A surface that mixes oily side chains with hydroxyls and charges poses a double problem: a binder must bury the nonpolar parts while compensating any polar group that it cuts off from water. The site considered here, on a glutathione transferase from Aspergillus, is such a surface. All structures and outcomes below are computational predictions, and none comes from an assay.

The target sequence is: MSLIPKIYGSISSTCTQRVLIVLEELGIDYELISINMRAGVQKSPAYLSEHNPFGVIPAYQDTDTKIFESRAICQYLTVKHGGHLTPPSDPVQVAGFYQAASVEYSYFDPPFKQLAYESLFKSMMGHGEPDASLVSIYQDQIRKCLDYYESILDKQDYLGGTTFSLVDSYHMPWIAFMAVLGLSTELESRKHLRAWWERVEARRSWRSVSGKS

The starting design, a 70-residue minibinder, is: MKKKVGEMNKEELIDYFFELMLIFSDEIYKEPFDENVFNFELYAEMLRVYAKNLNEDPEAVEEAIKELLK

Predicted starting complex, target first:
């Protein structure tokens, strides 16, 4: 029986990739257990009861606990294994880190998901044509968030502060997907955001995860 | 290492679509897959962009897409 941590997910999943980046950054050996999404395994009674009652991936398990929610898994890993992916205990730095994490959850992730569905997958799935007004709204929300990131990256090298942290790792899978969403110019036209991406995509953790996907 | 688009057969490409759907959260997509309404031509266009961004051989990619669209 393997004693190393298990990640139930998919190498193509943005949420799974968040966890894998952190595992690679911390040098933790792990086993990725690929979920057969086509068969609906993540919706099975066994998966719902044992791993995630909301029926989504990823889920995490080690000898001490089972956890779902990719960002919660990432936090657990840094607390358990240490490392420099979270802020020092200084109150200003802690507040800045959690502010940045909240911005990612509230303003970055949702419009990316909504745009991807509306503009790319909706018609593939036979759910109708993209709604042009919704596409425009999600694109504008993304641009506003990226304008904010451009302004803070003028003054700091990373999204969560002066060093690479969990906040950067939360963003990386979606930033890598921008070209597929037709957003390449939004990354390329923002010089500080582009420089930030060049720094983080060069990390061994990302090269490992992206080379597998 | 992930298999290249140009090296996948039709079944593998359909399975890859389901992997890509994971990107978008199950809360947004809750209906079962229905091949009768699936737009294979749009999926092929997405695969061309993806494979081009990964610098795959365009001839191999088009051969795989021809098999997908049969």
């Amino acid at each position: 029986m393997s004693l190393i941590p298990k990640i139930y997910g998919s190498i193509s999943s943005t949420c799974t990739q968040r966890v894998l980046i952190v595992l690679e950054e911390l040098g933790i050996d792990y086993e990725l257990i690929s979920i057969n999404m086509r068969a609906g395994v993540q919706k099975s009674p066994a998966y719902l009861s044992e791993h995630n009652p909301f029926g989504v991936i990823p889920a995490y398990q080690d000898t001490d606990t089972k956890i779902f929610e990719s960002r919660a898994i990432c936090q657990y890993l840094t607390v358990k294994h240490g490392g420099h992916l979270t802020p020092p205990s200084d109150p200003v730095q802690v507040a800045g880190f959690y502010q940045a994490a909240s911005v990612e959850y509230s303003y970055f992730d949702p419009p990316f998901k909504q745009l991807a569905y509306e503009s790319l997958f909706k018609s593939m799935m036979g759910h109708g044509e993209p709604d042009a007004s919704l596409v425009s709204i999600y694109q504008d929300q993304i641009r506003k968030c990226l304008d904010y990131y451009e302004s803070i990256l003028d003054k700091q090298d990373y999204l969560g502060g002066t060093t690479f942290s969990l906040v950067d790792s939360y963003h990386m899978p979606w930033i890598a997907f921008m070209a597929v969403l037709g957003l390449s110019t939004e990354l390329e036209s923002r010089k500080h955001l582009r420089a930030w991406w060049e720094r983080v995509e060069a990390r061994r953790s990302w090269r490992s995860v992206s080379g597998k996907s | 290492m992930k298999k290249k688009v140009g090296e996948m057969n039709k079944e593998e490409l359909i399975d890859y679509f389901f992997e890509l759907m994971l990107i978008f959260s199950d809360e947004i997509y809750k209906e079962p897959f229905d091949e009768n309404v699936f737009n294979f031509e749009l999926y092929a266009e997405m695969l061309r962009v993806y494979a081009k961004n990964l610098n795959e051989d365009p001839e191999a990619v088009e051969e795989a897409i021809k098999e997908l669209l049969k």

Each mutant is made from the best design so far and compared with it.

Under Asn39Met, predicted binding is far worse. Asn39, in a binder loop, makes a backbone-to-backbone hydrogen bond with target Met124. Methionine has the same backbone groups, so asparagine may matter by shaping the loop, but the mutant cannot be placed reliably enough to tell. Asn39 stays.

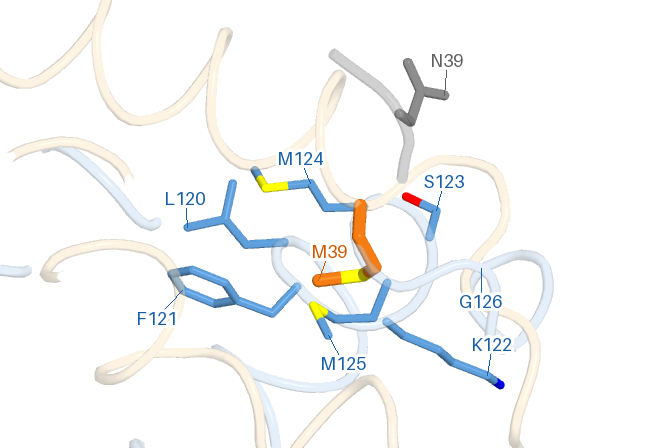
Asn39Met is overlaid on the earlier pose near target Met124, with the old side chain gray, the new one orange and target residues blue. Dashes in these pictures mark polar contacts in a single prediction; only those that persist from model to model count as bonds in the text.

The Ile23Asp change seems to help greatly in the model. In the binder's first helix, isoleucine lies against target Thr14, Trp174 and Phe177. Aspartate gives up the aromatic contacts and hydrogen-bonds to Thr14 and the backbone of target Cys15. A carboxylate probably satisfies donors that a hydrocarbon cannot. This mutant becomes the best design so far.

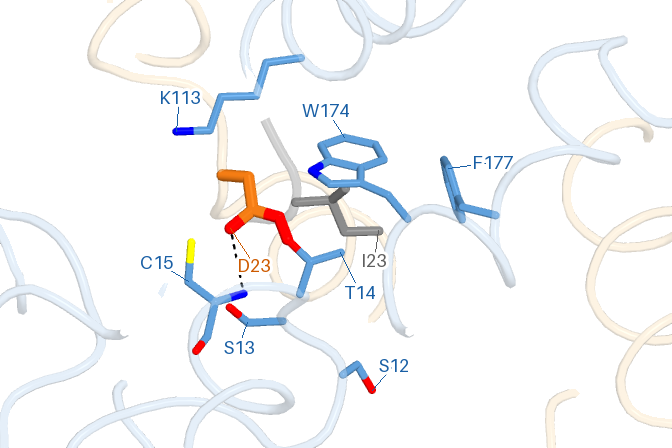
Ile23Asp is shown with target Thr14, Cys15, Trp174 and Phe177.

In silico, the affinity of the Phe17Asp and Asp26Asn double mutant declines. Phe17, in the first helix, rests on target Phe121, Met124 and Met125, which aspartate hardly reaches. In the second helix, Asn26 reduces a salt bridge with target Lys43 to a hydrogen bond. Either loss could be responsible, and neither mutation is kept.

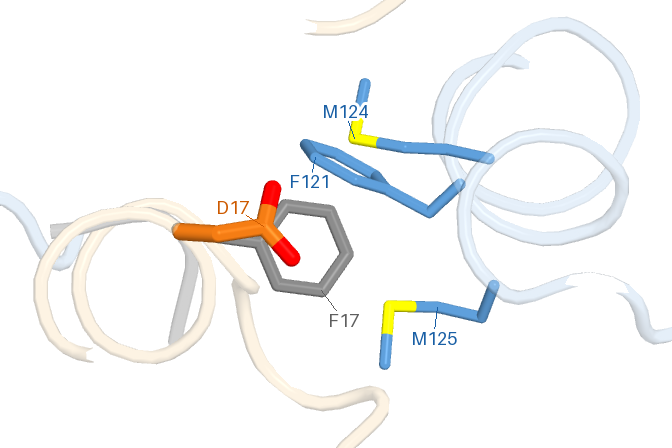
Phe17Asp is shown with target Phe121, Met124 and Met125.

Under Met21Ala, computed binding is better. Both side chains touch target Phe121 from the first helix, so the contacts do not explain the gain. Perhaps alanine does the same job without the cost of immobilizing a flexible chain. Ala21 is carried forward.

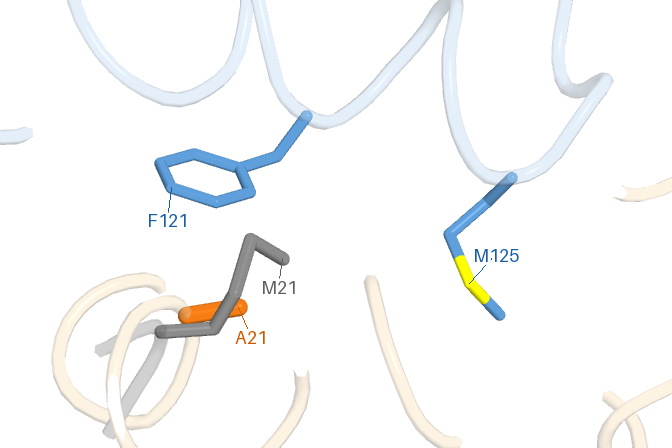
Met21Ala appears beside target Phe121 and Met125.

The Ile28Leu change seems to make little difference to predicted binding. Isoleucine in the second helix touches target Tyr117 and Met125. Leucine keeps only Met125, while binder Tyr29 gains contact with target Lys43. A similar hydrophobic side chain apparently suffices, and Ile28 stays.

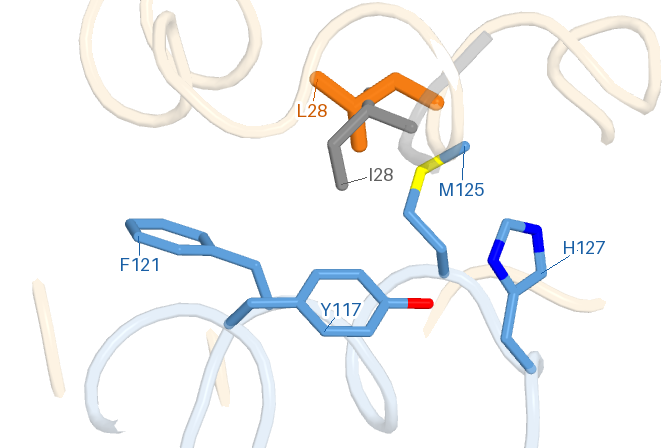
Ile28Leu is shown with target Tyr117 and Met125.

In silico, the Phe38Tyr mutant's affinity falls steeply. The loop phenylalanine touches target Met124 and Met125, but tyrosine retains only Met125, and hydrogen bonds to target Gln42 and Ser210 disappear elsewhere. The added hydroxyl may fit poorly against this nonpolar patch, and the mutation is dropped.

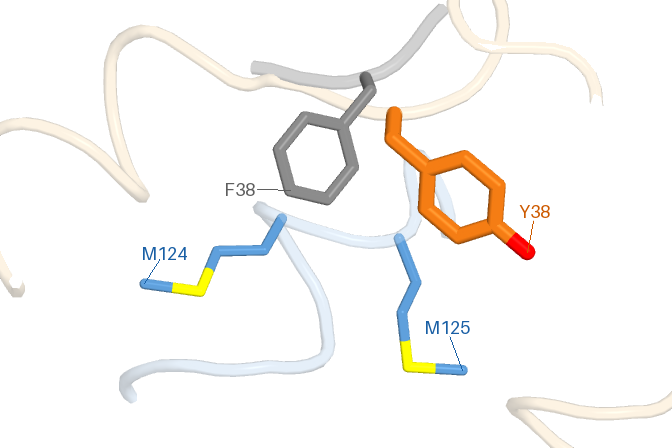
Phe38Tyr appears with target Met124 and Met125.

Under Leu54Asp, modelled binding is worse. Leucine in the third helix lies against target Lys212. Aspartate forms a salt bridge with that lysine, but binder Asn53 loses its backbone hydrogen bond to it. An ion pair may not repay the cost of shedding water and disturbing its neighbors, so Leu54 remains.

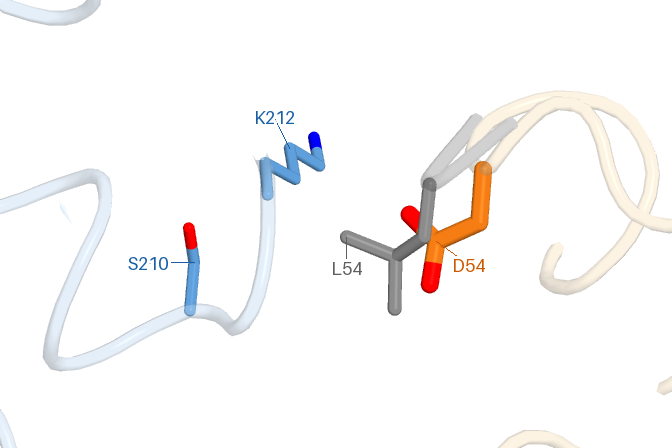
Leu54Asp is shown with target Ser210 and Lys212.

Together, Glu19Gln and Leu42Phe seem to hurt predicted binding badly. In the first helix, Gln19 still touches target Ser10 but loses glutamate's hydrogen bond to it. In the third, Phe42 adds target Leu120 to leucine's contacts with Ser123 and Met124. The lost bond or crowding by the ring could be responsible, and both mutations are discarded.

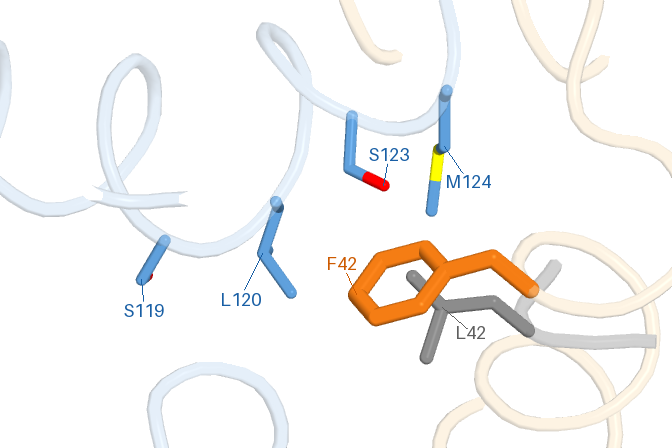
Leu42Phe is shown with target Leu120, Ser123 and Met124.

In silico, the affinity of the Tyr16Leu and Phe24Ala double mutant improves. Both positions lie in the first helix. Leu16 only grazes target Ser12, where tyrosine makes fuller contact. Ala24 loses target Trp174 but keeps Lys113, Ala116, Tyr117 and Phe121, suggesting that the helix sits close enough for a methyl group to serve. Both mutations are carried forward.

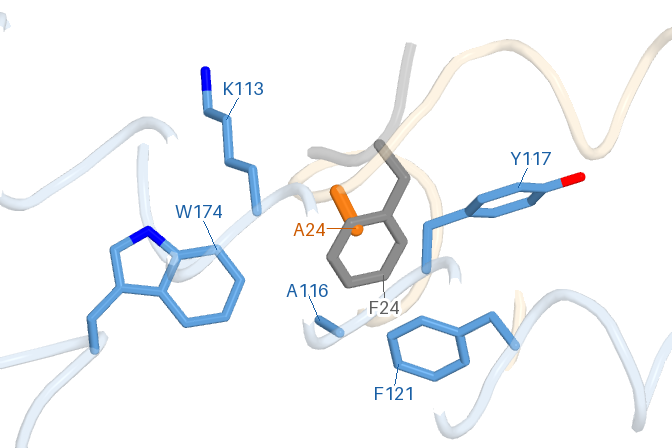
Phe24Ala appears among target Lys113, Ala116, Tyr117, Phe121 and Trp174.

Under Ala24Phe, predicted binding is worse. The restored ring touches target Lys113, Tyr117 and Phe121 but loses alanine's contact with Ala116. Because Leu16 is still present, this reversal isolates position 24: alanine is favored in itself, plausibly because space is tight. Ala24 stays.

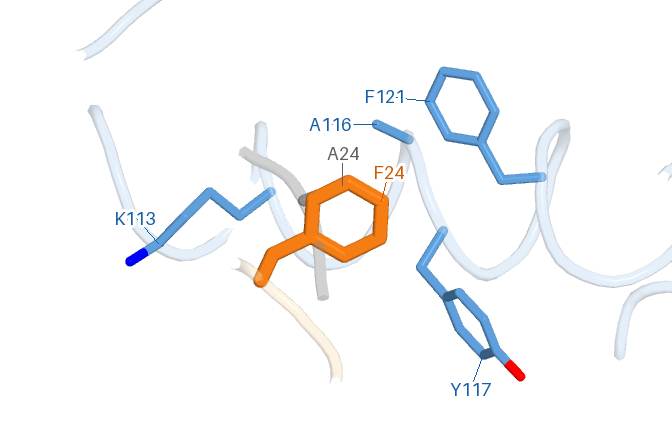
Ala24Phe appears among target Lys113, Ala116, Tyr117 and Phe121.

Combining Met46Phe and Tyr50Met seems to leave computed binding about the same. In the third helix, Phe46 keeps target Met124 and Val180 and adds Leu120, Phe121 and Phe177. Met50 loses tyrosine's contact with Phe177 and scarcely reaches Val180. A gain and a loss may cancel, or both may be small. Neither mutation is kept.

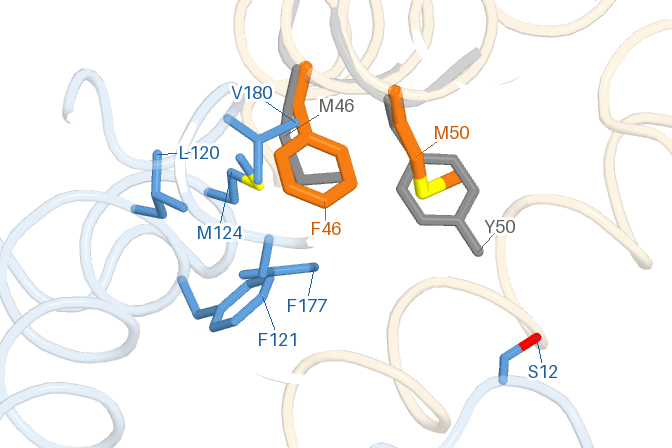
Met46Phe and Tyr50Met are shown with target Leu120, Phe121, Met124, Phe177 and Val180.

In silico, the Val37Glu mutant's affinity is on par with the best design so far. The loop valine touches target Gly126, whereas glutamate only brushes Met124, Met125 and Gly126. The position is probably exposed enough to keep a charge hydrated. Val37 is retained.

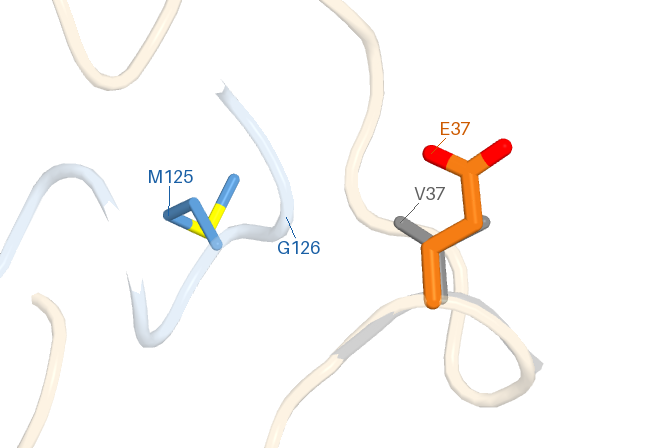
Val37Glu appears beside target Met125 and Gly126.

Under Ile28Ser, predicted binding is far worse. Serine leaves target Tyr117 and Met125 for Lys113, and binder Tyr29 loses its hydrogen bonds to target Met37 and Gln42. Since leucine is tolerated here, hydrophobic bulk probably holds the second helix in position. Ile28 stays.

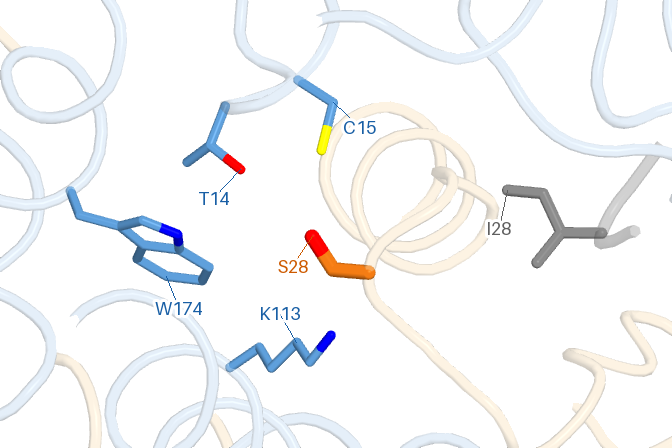
Ile28Ser is shown with the earlier binder overlaid on the new pose, near target Thr14, Cys15, Lys113 and Trp174.

The Phe38Ile change seems to hurt modelled binding. Isoleucine loses target Met125 and only skims Met124, while binder Phe18 loses contact with target Met37 and Met125. A new salt bridge from binder Glu35 to target Arg38 apparently cannot compensate. Taken with the tyrosine result, this suggests that both ring shape and a nonpolar edge matter, and Phe38 remains.

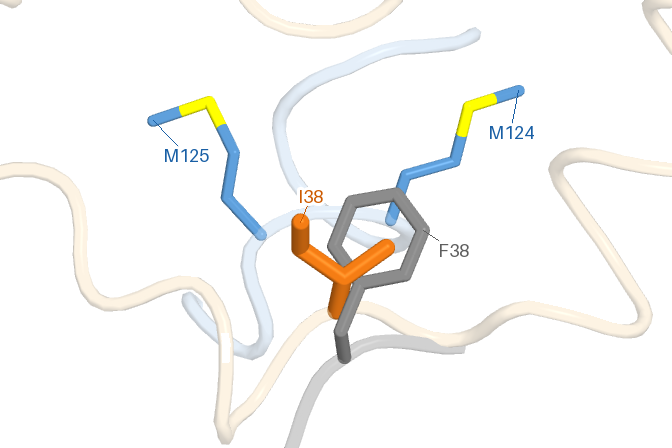
Phe38Ile appears with target Met124 and Met125.

In silico, the affinity of the Ile14Asp and Glu27Gln double mutant drops sharply. Ile14, in the first helix, lies against target Arg38. Aspartate hardly touches that arginine despite its opposite charge, and binder Glu11 loses its salt bridge to it. In the second helix, Gln27 loses glutamate's contact with target Tyr117. The two effects cannot be separated, and neither mutation is kept.

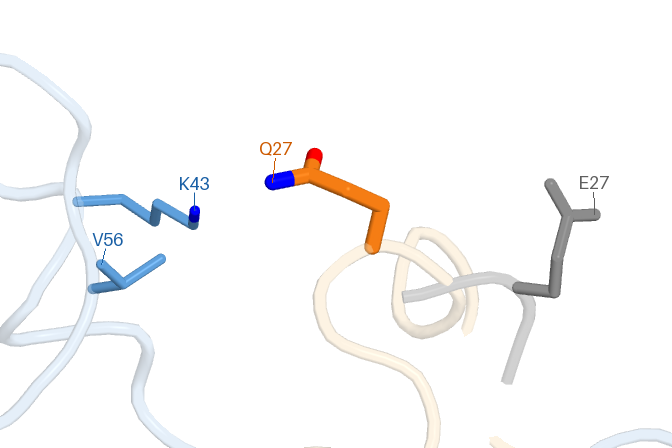
Glu27Gln is shown with the earlier binder overlaid on the new pose, near target Lys43 and Val56.

Under Lys70Arg, predicted binding is essentially unaffected. Neither side chain makes lasting contact with the target from the binder's C-terminus, and the charge is conserved. Lys70 stays.

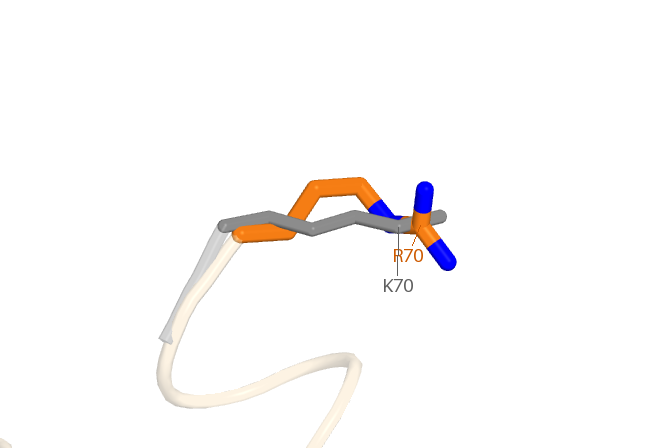
Lys70Arg is shown with no target residue close enough to draw.

The best design overall carries Tyr16Leu, Met21Ala, Ile23Asp and Phe24Ala. It is predicted to bind far better than the start, and its interface is modelled with confidence.

Its sequence is: MKKKVGEMNKEELIDLFFELALDASDEIYKEPFDENVFNFELYAEMLRVYAKNLNEDPEAVEEAIKELLK

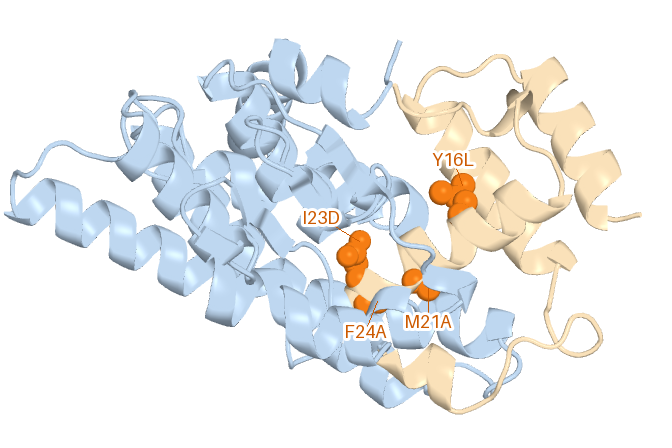
The final complex has the target in pale blue and the binder in pale orange, with side chains that differ from the start as orange spheres.

For this target, the predictions favor a short hydrogen-bond acceptor at binder position 23, where aspartate in the final design bonds to target Ser13 and Thr14. Beside it, they favor small side chains at positions 21 and 24, against target Phe121. Hydrophobic bulk is preferred farther along, with isoleucine or leucine at 28 against target Met125 and phenylalanine at 38 against Met124 and Met125. Asparagine is favored at 39, and leucine at 54. Binder Ile14, Phe17, Glu19, Asp26, Glu27 and Leu42 are sensible to preserve, although their evidence comes only from paired mutations, while positions 37 and 70 tolerate the substitutions tried.

The predictions argue against large side chains at 21 and 24, a small polar one at 28, an added hydroxyl or a missing ring at 38, and methionine at 39. They also discourage trading a nonpolar contact for a charge merely because an opposite charge lies nearby.